Engineer: The target is an archaeal MoaD/ThiS family protein: MMQQQQHVLIRLVGDGGEHELTMAEGATVREALLAANLLPSLHIVSHEQQVLPMTTALQGDVTLEVTRIASGG

The starting nanobody, numbered sequentially along its chain, is: EVQLVESGGGLVQPGGSLTLSCAASGFLSSDDVLAWYRQAPGKKRELVAFIDEEGYIYYMDSVKGRFTISRDNAKNSVYLQMNSLRAEDTAVYYCAATASDKLKGSWGQGTLVTVSS

The predicted pose of the binder on its target:
Amino acid sequence: MMQQQQHVLIRLVGDGGEHELTMAEGATVREALLAANLLPSLHIVSHEQQVLPMTTALQGDVTLEVTRIASGG
Amino acid sequence: EVQLVESGGGLVQPGGSLTLSCAASGFLSSDDVLAWYRQAPGKKRELVAFIDEEGYIYYMDSVKGRFTISRDNAKNSVYLQMNSLRAEDTAVYYCAATASDKLKGSWGQGTLVTVSS
């Protein structure tokens, strides 16, 4: 098997650039941010315009939107 | 599946106040992100405020100091106190709850807030 059965492709878009991450199934939003070198304390992560908890487990391939909250409006 | 019902919207003059309430029909976990969004006519829905699972509170810049989000776990409810209302706050306001084990949360039907002279 060239690929483990429990990996997901996570694409981050928006603030902080575009990242494509291959992570274990069940990796959290926080872990995805850290893998992209983005500080969880400075970012909001959304899916289909809904803010996700940092502890959200990512069980399938997904694109997530990243917004930085440290910059003024 | 949690069902959310917003209430408290209405017509108010600029500078006035309203309290929006969101009652959940199912259990709201303290691990959920609870949020208020709004959508003005002809505009995209925007995030107004949220309380995350750690108790961190976020407000969009235009409402900071005027709006206060809160939760009452015993009443299974979330609130948005809106003070010093402006015409630009006119929108349908939606409550949302997003659990850590799902990518999509629950939405309410919305409650209309109109700020007009």

Analyst: All structures and binding effects here are computed predictions, not laboratory measurements.

Engineer: The binder's Thr98, in CDR3, rests against the target's Pro53. Does the T98D variant outperform the starting design at binding?

Analyst: No, it is predicted to underperform by a wide margin, so the starting design remains the parent. The variant cannot be placed reliably on the target. Aspartate probably fits poorly because it brings a charge, costly to strip of water, up against a nonpolar proline ring.

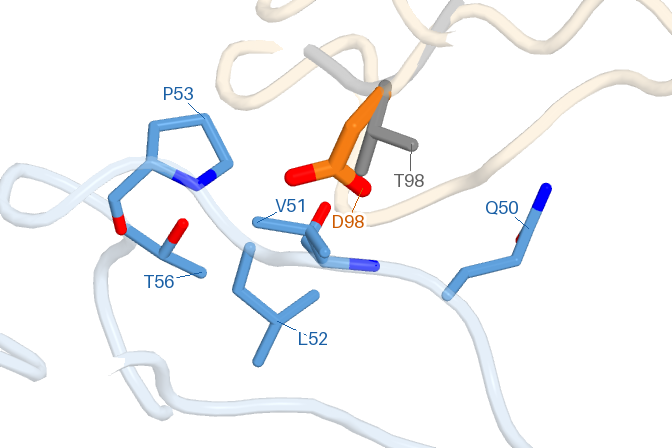
T98D is laid onto the parent's pose, with the old side chain gray, the new one orange, and target Gln50, Val51, Leu52, Pro53 and Thr56 blue. These views use one predicted model apiece and draw its polar contacts as dashes; only those that persist from model to model count as bonds in the text.

Engineer: Ser100, also in CDR3, lies against target Pro53 and Thr55 and shares a backbone-to-backbone hydrogen bond with Ala57. Is S100P good or bad for binding?

Analyst: Good, by the prediction, and this variant becomes the parent. Proline makes the same contacts, so they don't explain the gain. Its ring restricts the backbone and may hold the loop in a shape that already suits the target.

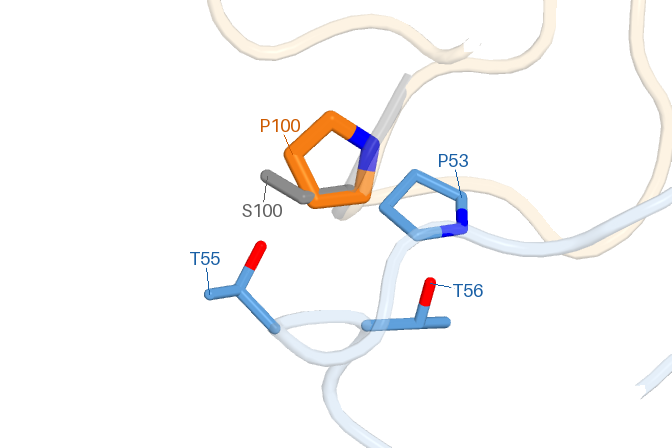
S100P is shown with target Pro53, Thr55 and Thr56.

Engineer: Asp31 in CDR1 only grazes the target's Pro53. With D31N, would the binder hold on more firmly?

Analyst: No, it is expected to hold about as firmly as before, and Asp31 stays. Asparagine makes the same glancing contact, which suggests that the charge matters little at this edge of the interface.

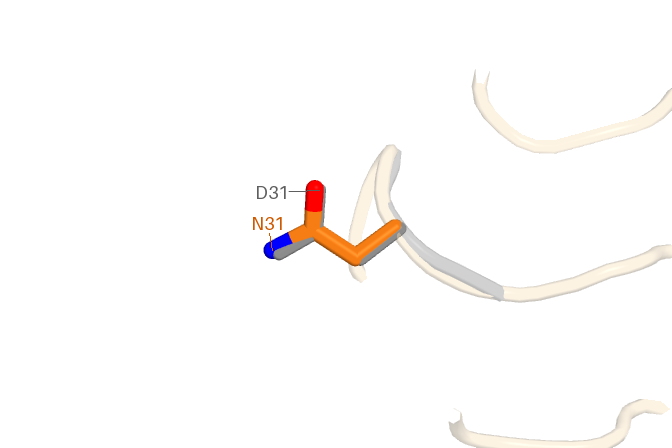
D31N is shown with no target residue near enough to draw.

Engineer: Lys104 in CDR3 brushes target Glu48 and Gln50. Is K104D deleterious to binding?

Analyst: No, it is predicted to be neutral, and the parent is unchanged. Aspartate brushes only Gln50, while binder Thr98 gains a hydrogen bond to the backbone of target Val51. Since reversing the charge makes so little difference, the lysine probably gains little from the nearby glutamate.

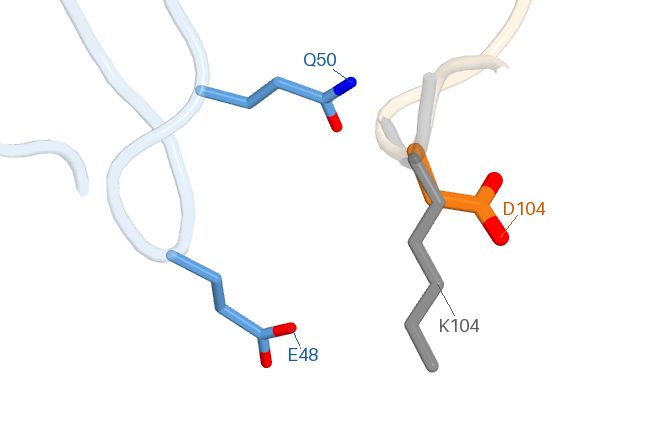
K104D is shown beside target Glu48 and Gln50.

Engineer: Now take E53D, A99P and G105A together. Glu53 in CDR2 sits against target Pro53 and hydrogen-bonds to the backbones of Met54 and Thr55 and to the Thr55 side chain. In CDR3, Ala99 skims target Pro53 and Thr56, and the Gly105 backbone bonds to target Gln50. Does this variant outperform the parent?

Analyst: Yes, it outperforms in predicted binding, and all three replacements carry forward. Each new residue keeps its predecessor's contacts. Elsewhere, binder Thr98 gains a hydrogen bond to the target's Val51 backbone, and binder Trp107 gains one to Gln50. A shorter acid and a stiffer CDR3 could mean less motion to give up on binding, but this variant cannot assign credit to any one replacement.

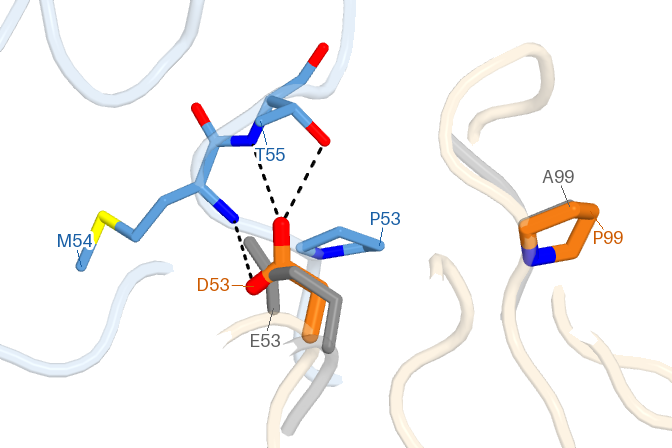
E53D and A99P are shown with target Pro53, Met54 and Thr55.

Engineer: The binder's Asp53 now meets target Pro53 and makes those hydrogen bonds to Met54 and Thr55. Good or bad for binding: D53K?

Analyst: Very bad, according to the prediction. Lysine finds no lasting contact, and neighbouring binder Glu54 loses its salt bridge to target Arg30. A carboxylate can accept hydrogen bonds from backbone amides and a hydroxyl, whereas lysine's positive tip is a donor, so it probably cannot serve this site.

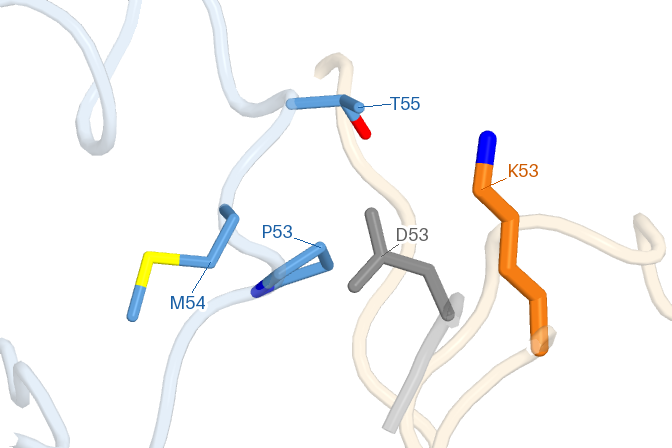
D53K is shown with target Pro53, Met54 and Thr55.

Engineer: Binder Pro100 leans on target Pro53 and has its backbone bond to Ala57. Would P100Y give a firmer hold?

Analyst: No, the modelled hold is far less firm. Tyrosine still meets Pro53, but the bond to Ala57 disappears. The bulky ring, or the loss of proline's constraint, may shift the loop out of alignment.

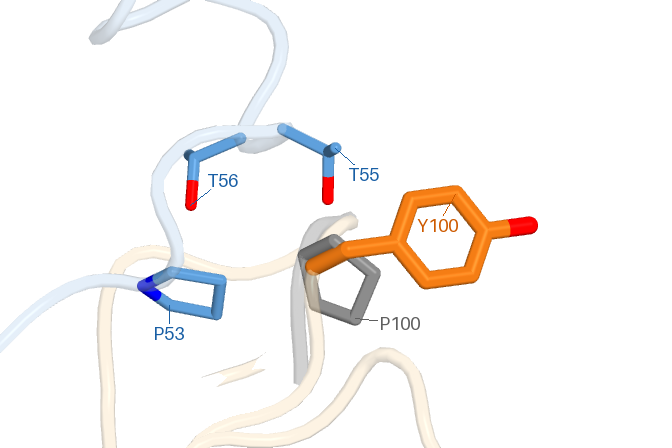
P100Y is shown with target Pro53, Thr55 and Thr56.

Engineer: The binder's Pro99 makes only light contact with target Pro53 and Thr56. Is P99L deleterious?

Analyst: Yes, it is predicted to be strongly deleterious. Leucine touches the same residues just as lightly, and binder Asp53 even gains contact with target Met54. The contacts don't account for the loss; the proline may matter for the shape of CDR3.

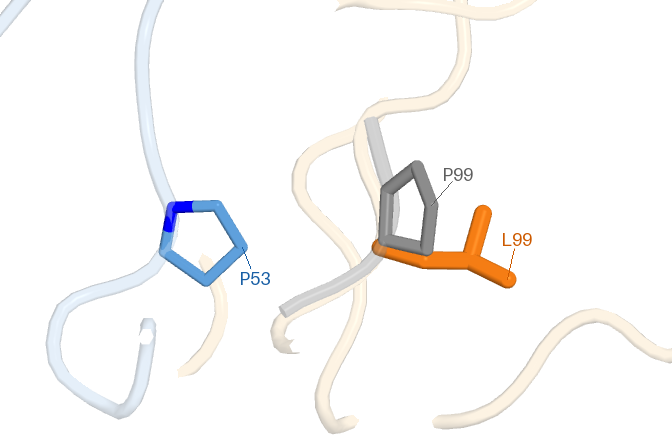
P99L is shown next to target Pro53.

Engineer: P100S restores the original serine where binder Pro100 contacts target Pro53 and bonds to Ala57. Does that variant outperform the parent?

Analyst: No, its computed binding is weaker, so Pro100 stays. Serine keeps both interactions and adds contact with target Thr55, while binder Asp53 picks up target Met54. Proline is thus favored over serine in two backgrounds, probably for its backbone constraint. Extra contacts alone don't make a better design.

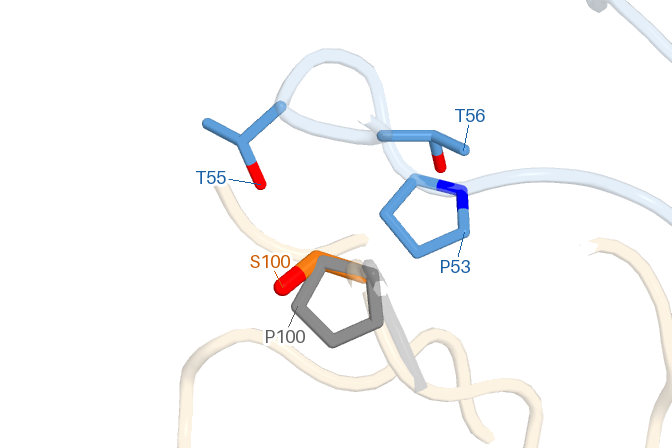
P100S is shown with target Pro53, Thr55 and Thr56.

Engineer: Tyr56 in CDR2 lies against the target's Ile69. Is Y56R good or bad for binding?

Analyst: Good, in the prediction, and this is the new parent. Arginine hydrogen-bonds to the backbone of target Pro40, Ser41 and His43. Binder Asp53 and Glu54 both gain contact with target Met54, though binder Tyr58 leaves target Ile44. Arginine's long side chain ends in several donors, which probably suit the backbone carbonyls gathered here.

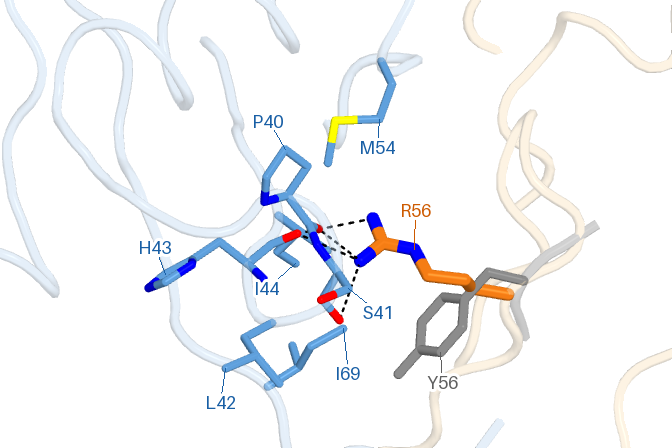
Y56R is shown with target Pro40, Ser41, Leu42, His43, Ile44, Met54 and Ile69.

Engineer: Binder Asp53 now touches both Pro53 and Met54 of the target, with its hydrogen bonds to Met54 and Thr55 intact. With D53L, would the binder grip more firmly?

Analyst: No, it is expected to grip far less firmly. Leucine makes no stable contact, and binder Glu54 comes off Met54. Binder Tyr58 and Thr98 gain contact with target Ile44 and Leu52, respectively, without making up the loss. Leucine branches like aspartate but its side chain cannot hydrogen-bond, which points to polar bonding as this position's job.

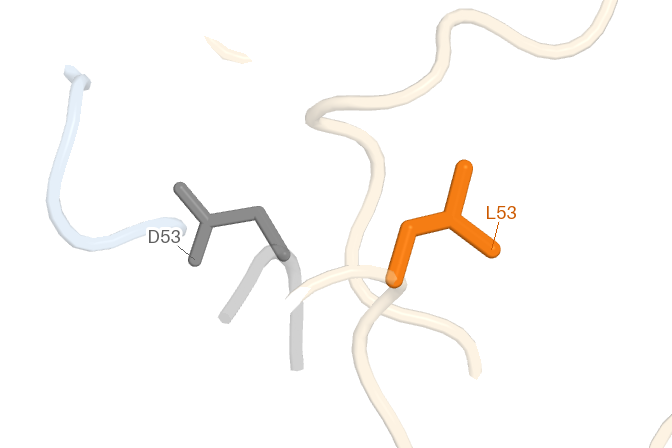
D53L is shown with the parent laid onto the variant's pose and no target residue near enough to draw.

Engineer: Val33 in CDR1 nestles against target Val51, Leu52 and Pro53. Is V33D deleterious?

Analyst: Yes, severely so for predicted binding, and no trustworthy bound arrangement emerges. Those target residues are all nonpolar, so a charge buried against them would likely lose its water without finding a partner.

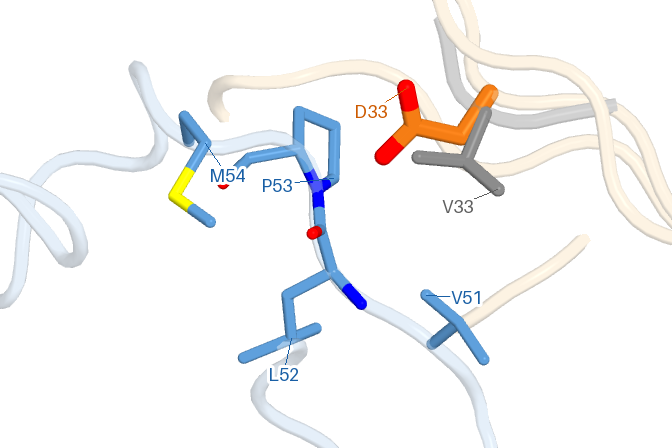
V33D is laid onto the parent's pose beside target Val51, Leu52, Pro53 and Met54.

Engineer: Consider D31Y, R56F and Y58K together. Binder Asp31 grazes target Pro53 and Thr55, Arg56 bonds to the target backbone at Pro40, Ser41 and His43, and Tyr58 in CDR2 rests on target Ile69. Does this variant outperform the parent?

Analyst: No, it is predicted to underperform badly. Lys58 still reaches Ile69, but neither Tyr31 nor Phe56 settles on the target. Binder Glu54 loses target Met54, and binder Pro100 and Leu103 lose their backbone bonds to target Ala57 and His47. Removing arginine's donors is a plausible cause, though the replacements' effects can't be separated.

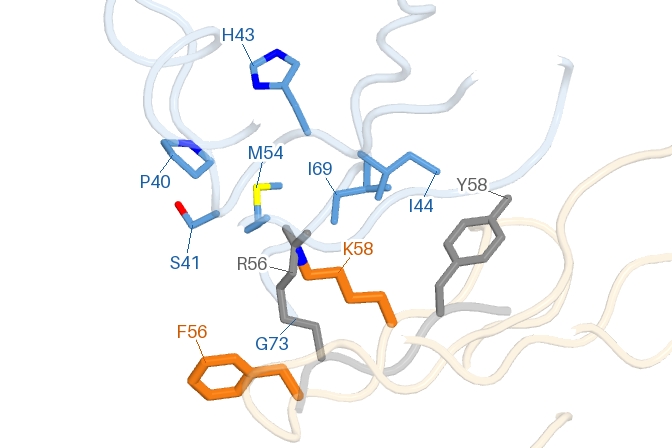
R56F and Y58K are shown with target residues including Pro40, Ser41, His43, Ile44 and Ile69.

Engineer: Another variant combines I57K, P99A and K102R. Ile57 in CDR2 has no consistent target contact. In CDR3, Pro99 skims target Pro53 and Thr56, and Lys102 skims target Leu52 and Thr56. Good or bad for binding?

Analyst: Bad, as modelled, so the parent stands. The contacts are essentially unchanged and offer no explanation. A looser loop without Pro99 would agree with P99L, but either of the other replacements could contribute.

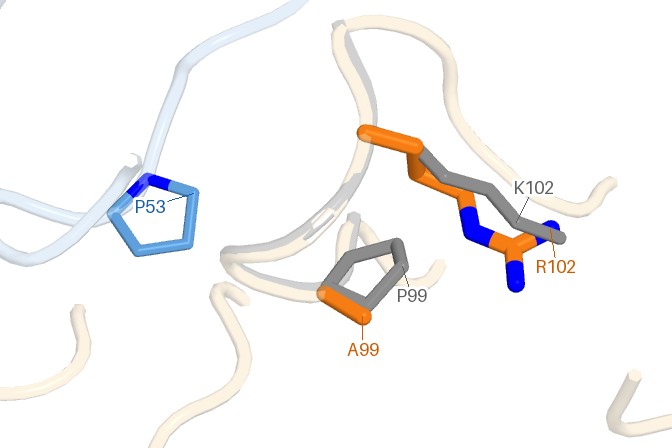
P99A and K102R are shown with target Pro53.

Engineer: Back at binder Val33, against target Val51, Leu52 and Pro53, would V33S make the binder hold more firmly?

Analyst: No, far less firmly, by the prediction. Serine keeps Val51 and Pro53 but loses Leu52, which binder Thr98 now touches. Even without a charge, a small polar side chain seems to cover this nonpolar patch poorly.

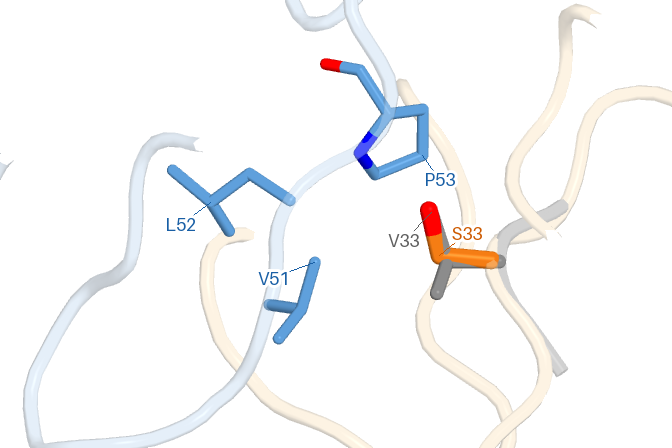
V33S is shown with target Val51, Leu52 and Pro53.

Engineer: V33I adds one carbon to the binder's valine where it meets those same three target residues. Is it deleterious?

Analyst: Yes, the computed penalty is large. Isoleucine touches all three, but binder Asp53 no longer lies against target Met54, nor binder Ala105 against target Gln50. The extra bulk may nudge the surfaces apart. Together with aspartate and serine, this suggests that the site needs both valine's nonpolar character and its size.

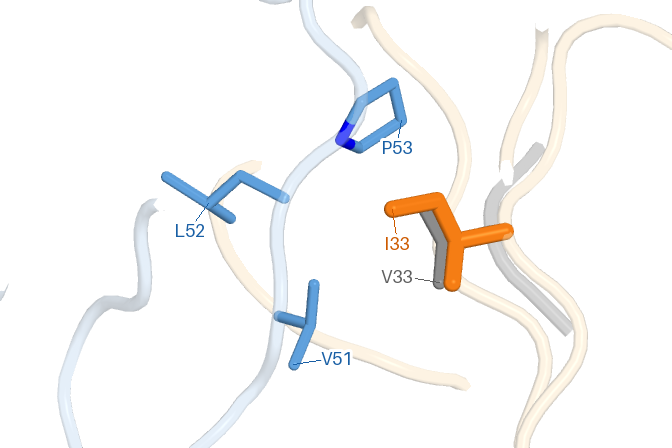
V33I is shown with target Val51, Leu52 and Pro53.

Engineer: D53T puts threonine where binder Asp53 touches target Pro53 and Met54 and hydrogen-bonds to Met54 and Thr55. Does this variant outperform the parent?

Analyst: No, it underperforms in the prediction. Threonine only brushes Thr55, and the hydrogen bonds are gone. Binder Thr98 and Pro100 gain contact with target Leu52 and Thr55, while binder Glu54 and Ala105 lose their packing against target Met54 and Gln50. A lone hydroxyl apparently cannot stand in for the carboxylate.

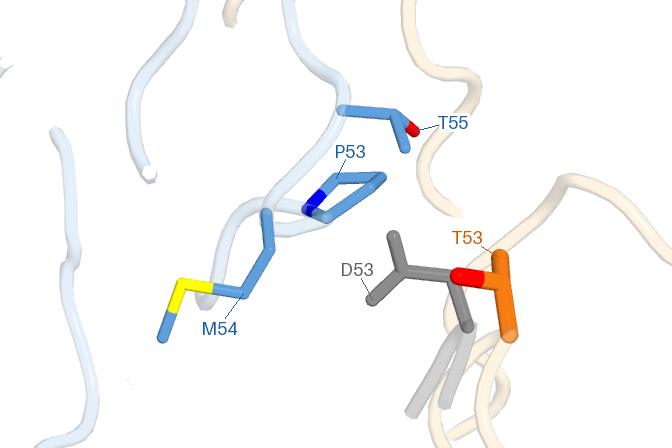
D53T is shown with target Pro53, Met54 and Thr55.

Engineer: Which design is best overall?

Analyst: The one carrying E53D, Y56R, A99P, S100P and G105A. It is predicted to bind far better than the start, with a confidently modelled interface. Its sequence is: EVQLVESGGGLVQPGGSLTLSCAASGFLSSDDVLAWYRQAPGKKRELVAFIDDEGRIYYMDSVKGRFTISRDNAKNSVYLQMNSLRAEDTAVYYCAATPPDKLKASWGQGTLVTVSS

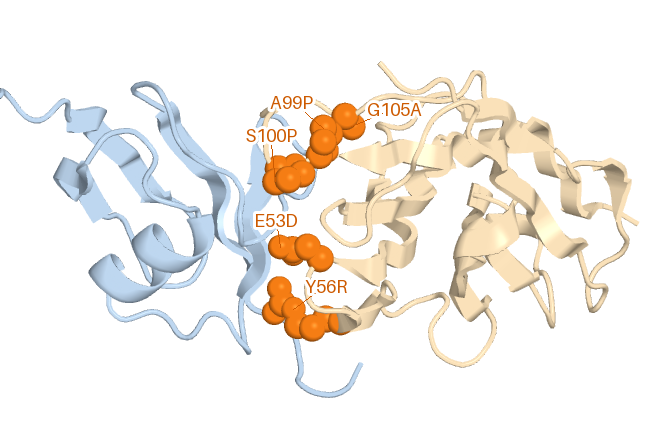
The final complex is shown with the target pale blue, the binder pale orange, and side chains that differ from the start as orange spheres.

Engineer: What does this target want from a binder?

Analyst: The predictions favor a close, uncharged fit over target Val51, Leu52 and Pro53. Binder Val33 and Thr98 supply it along with Leu47, Phe50 and Leu103. Nearby, binder Tyr37 hydrogen-bonds to the target backbone at Gln49 and Val51, and Ala105 and Trp107 bond to target Gln50.

In CDR2, they favor a carboxylate at 53, aspartate in the best design, for target Met54 and Thr55, and arginine at 56 for the backbone of target Pro40, Ser41 and His43. Binder Glu54 adds a salt bridge to target Arg30. In CDR3, they favor prolines at 99 and 100, probably to set the loop's shape.

They tolerate D31N and K104D at the rim without benefit. They disfavor aspartate at binder positions 33 or 98, a smaller polar or larger nonpolar residue at 33, loss of the acid at 53, and replacement of either proline, especially with something bulky.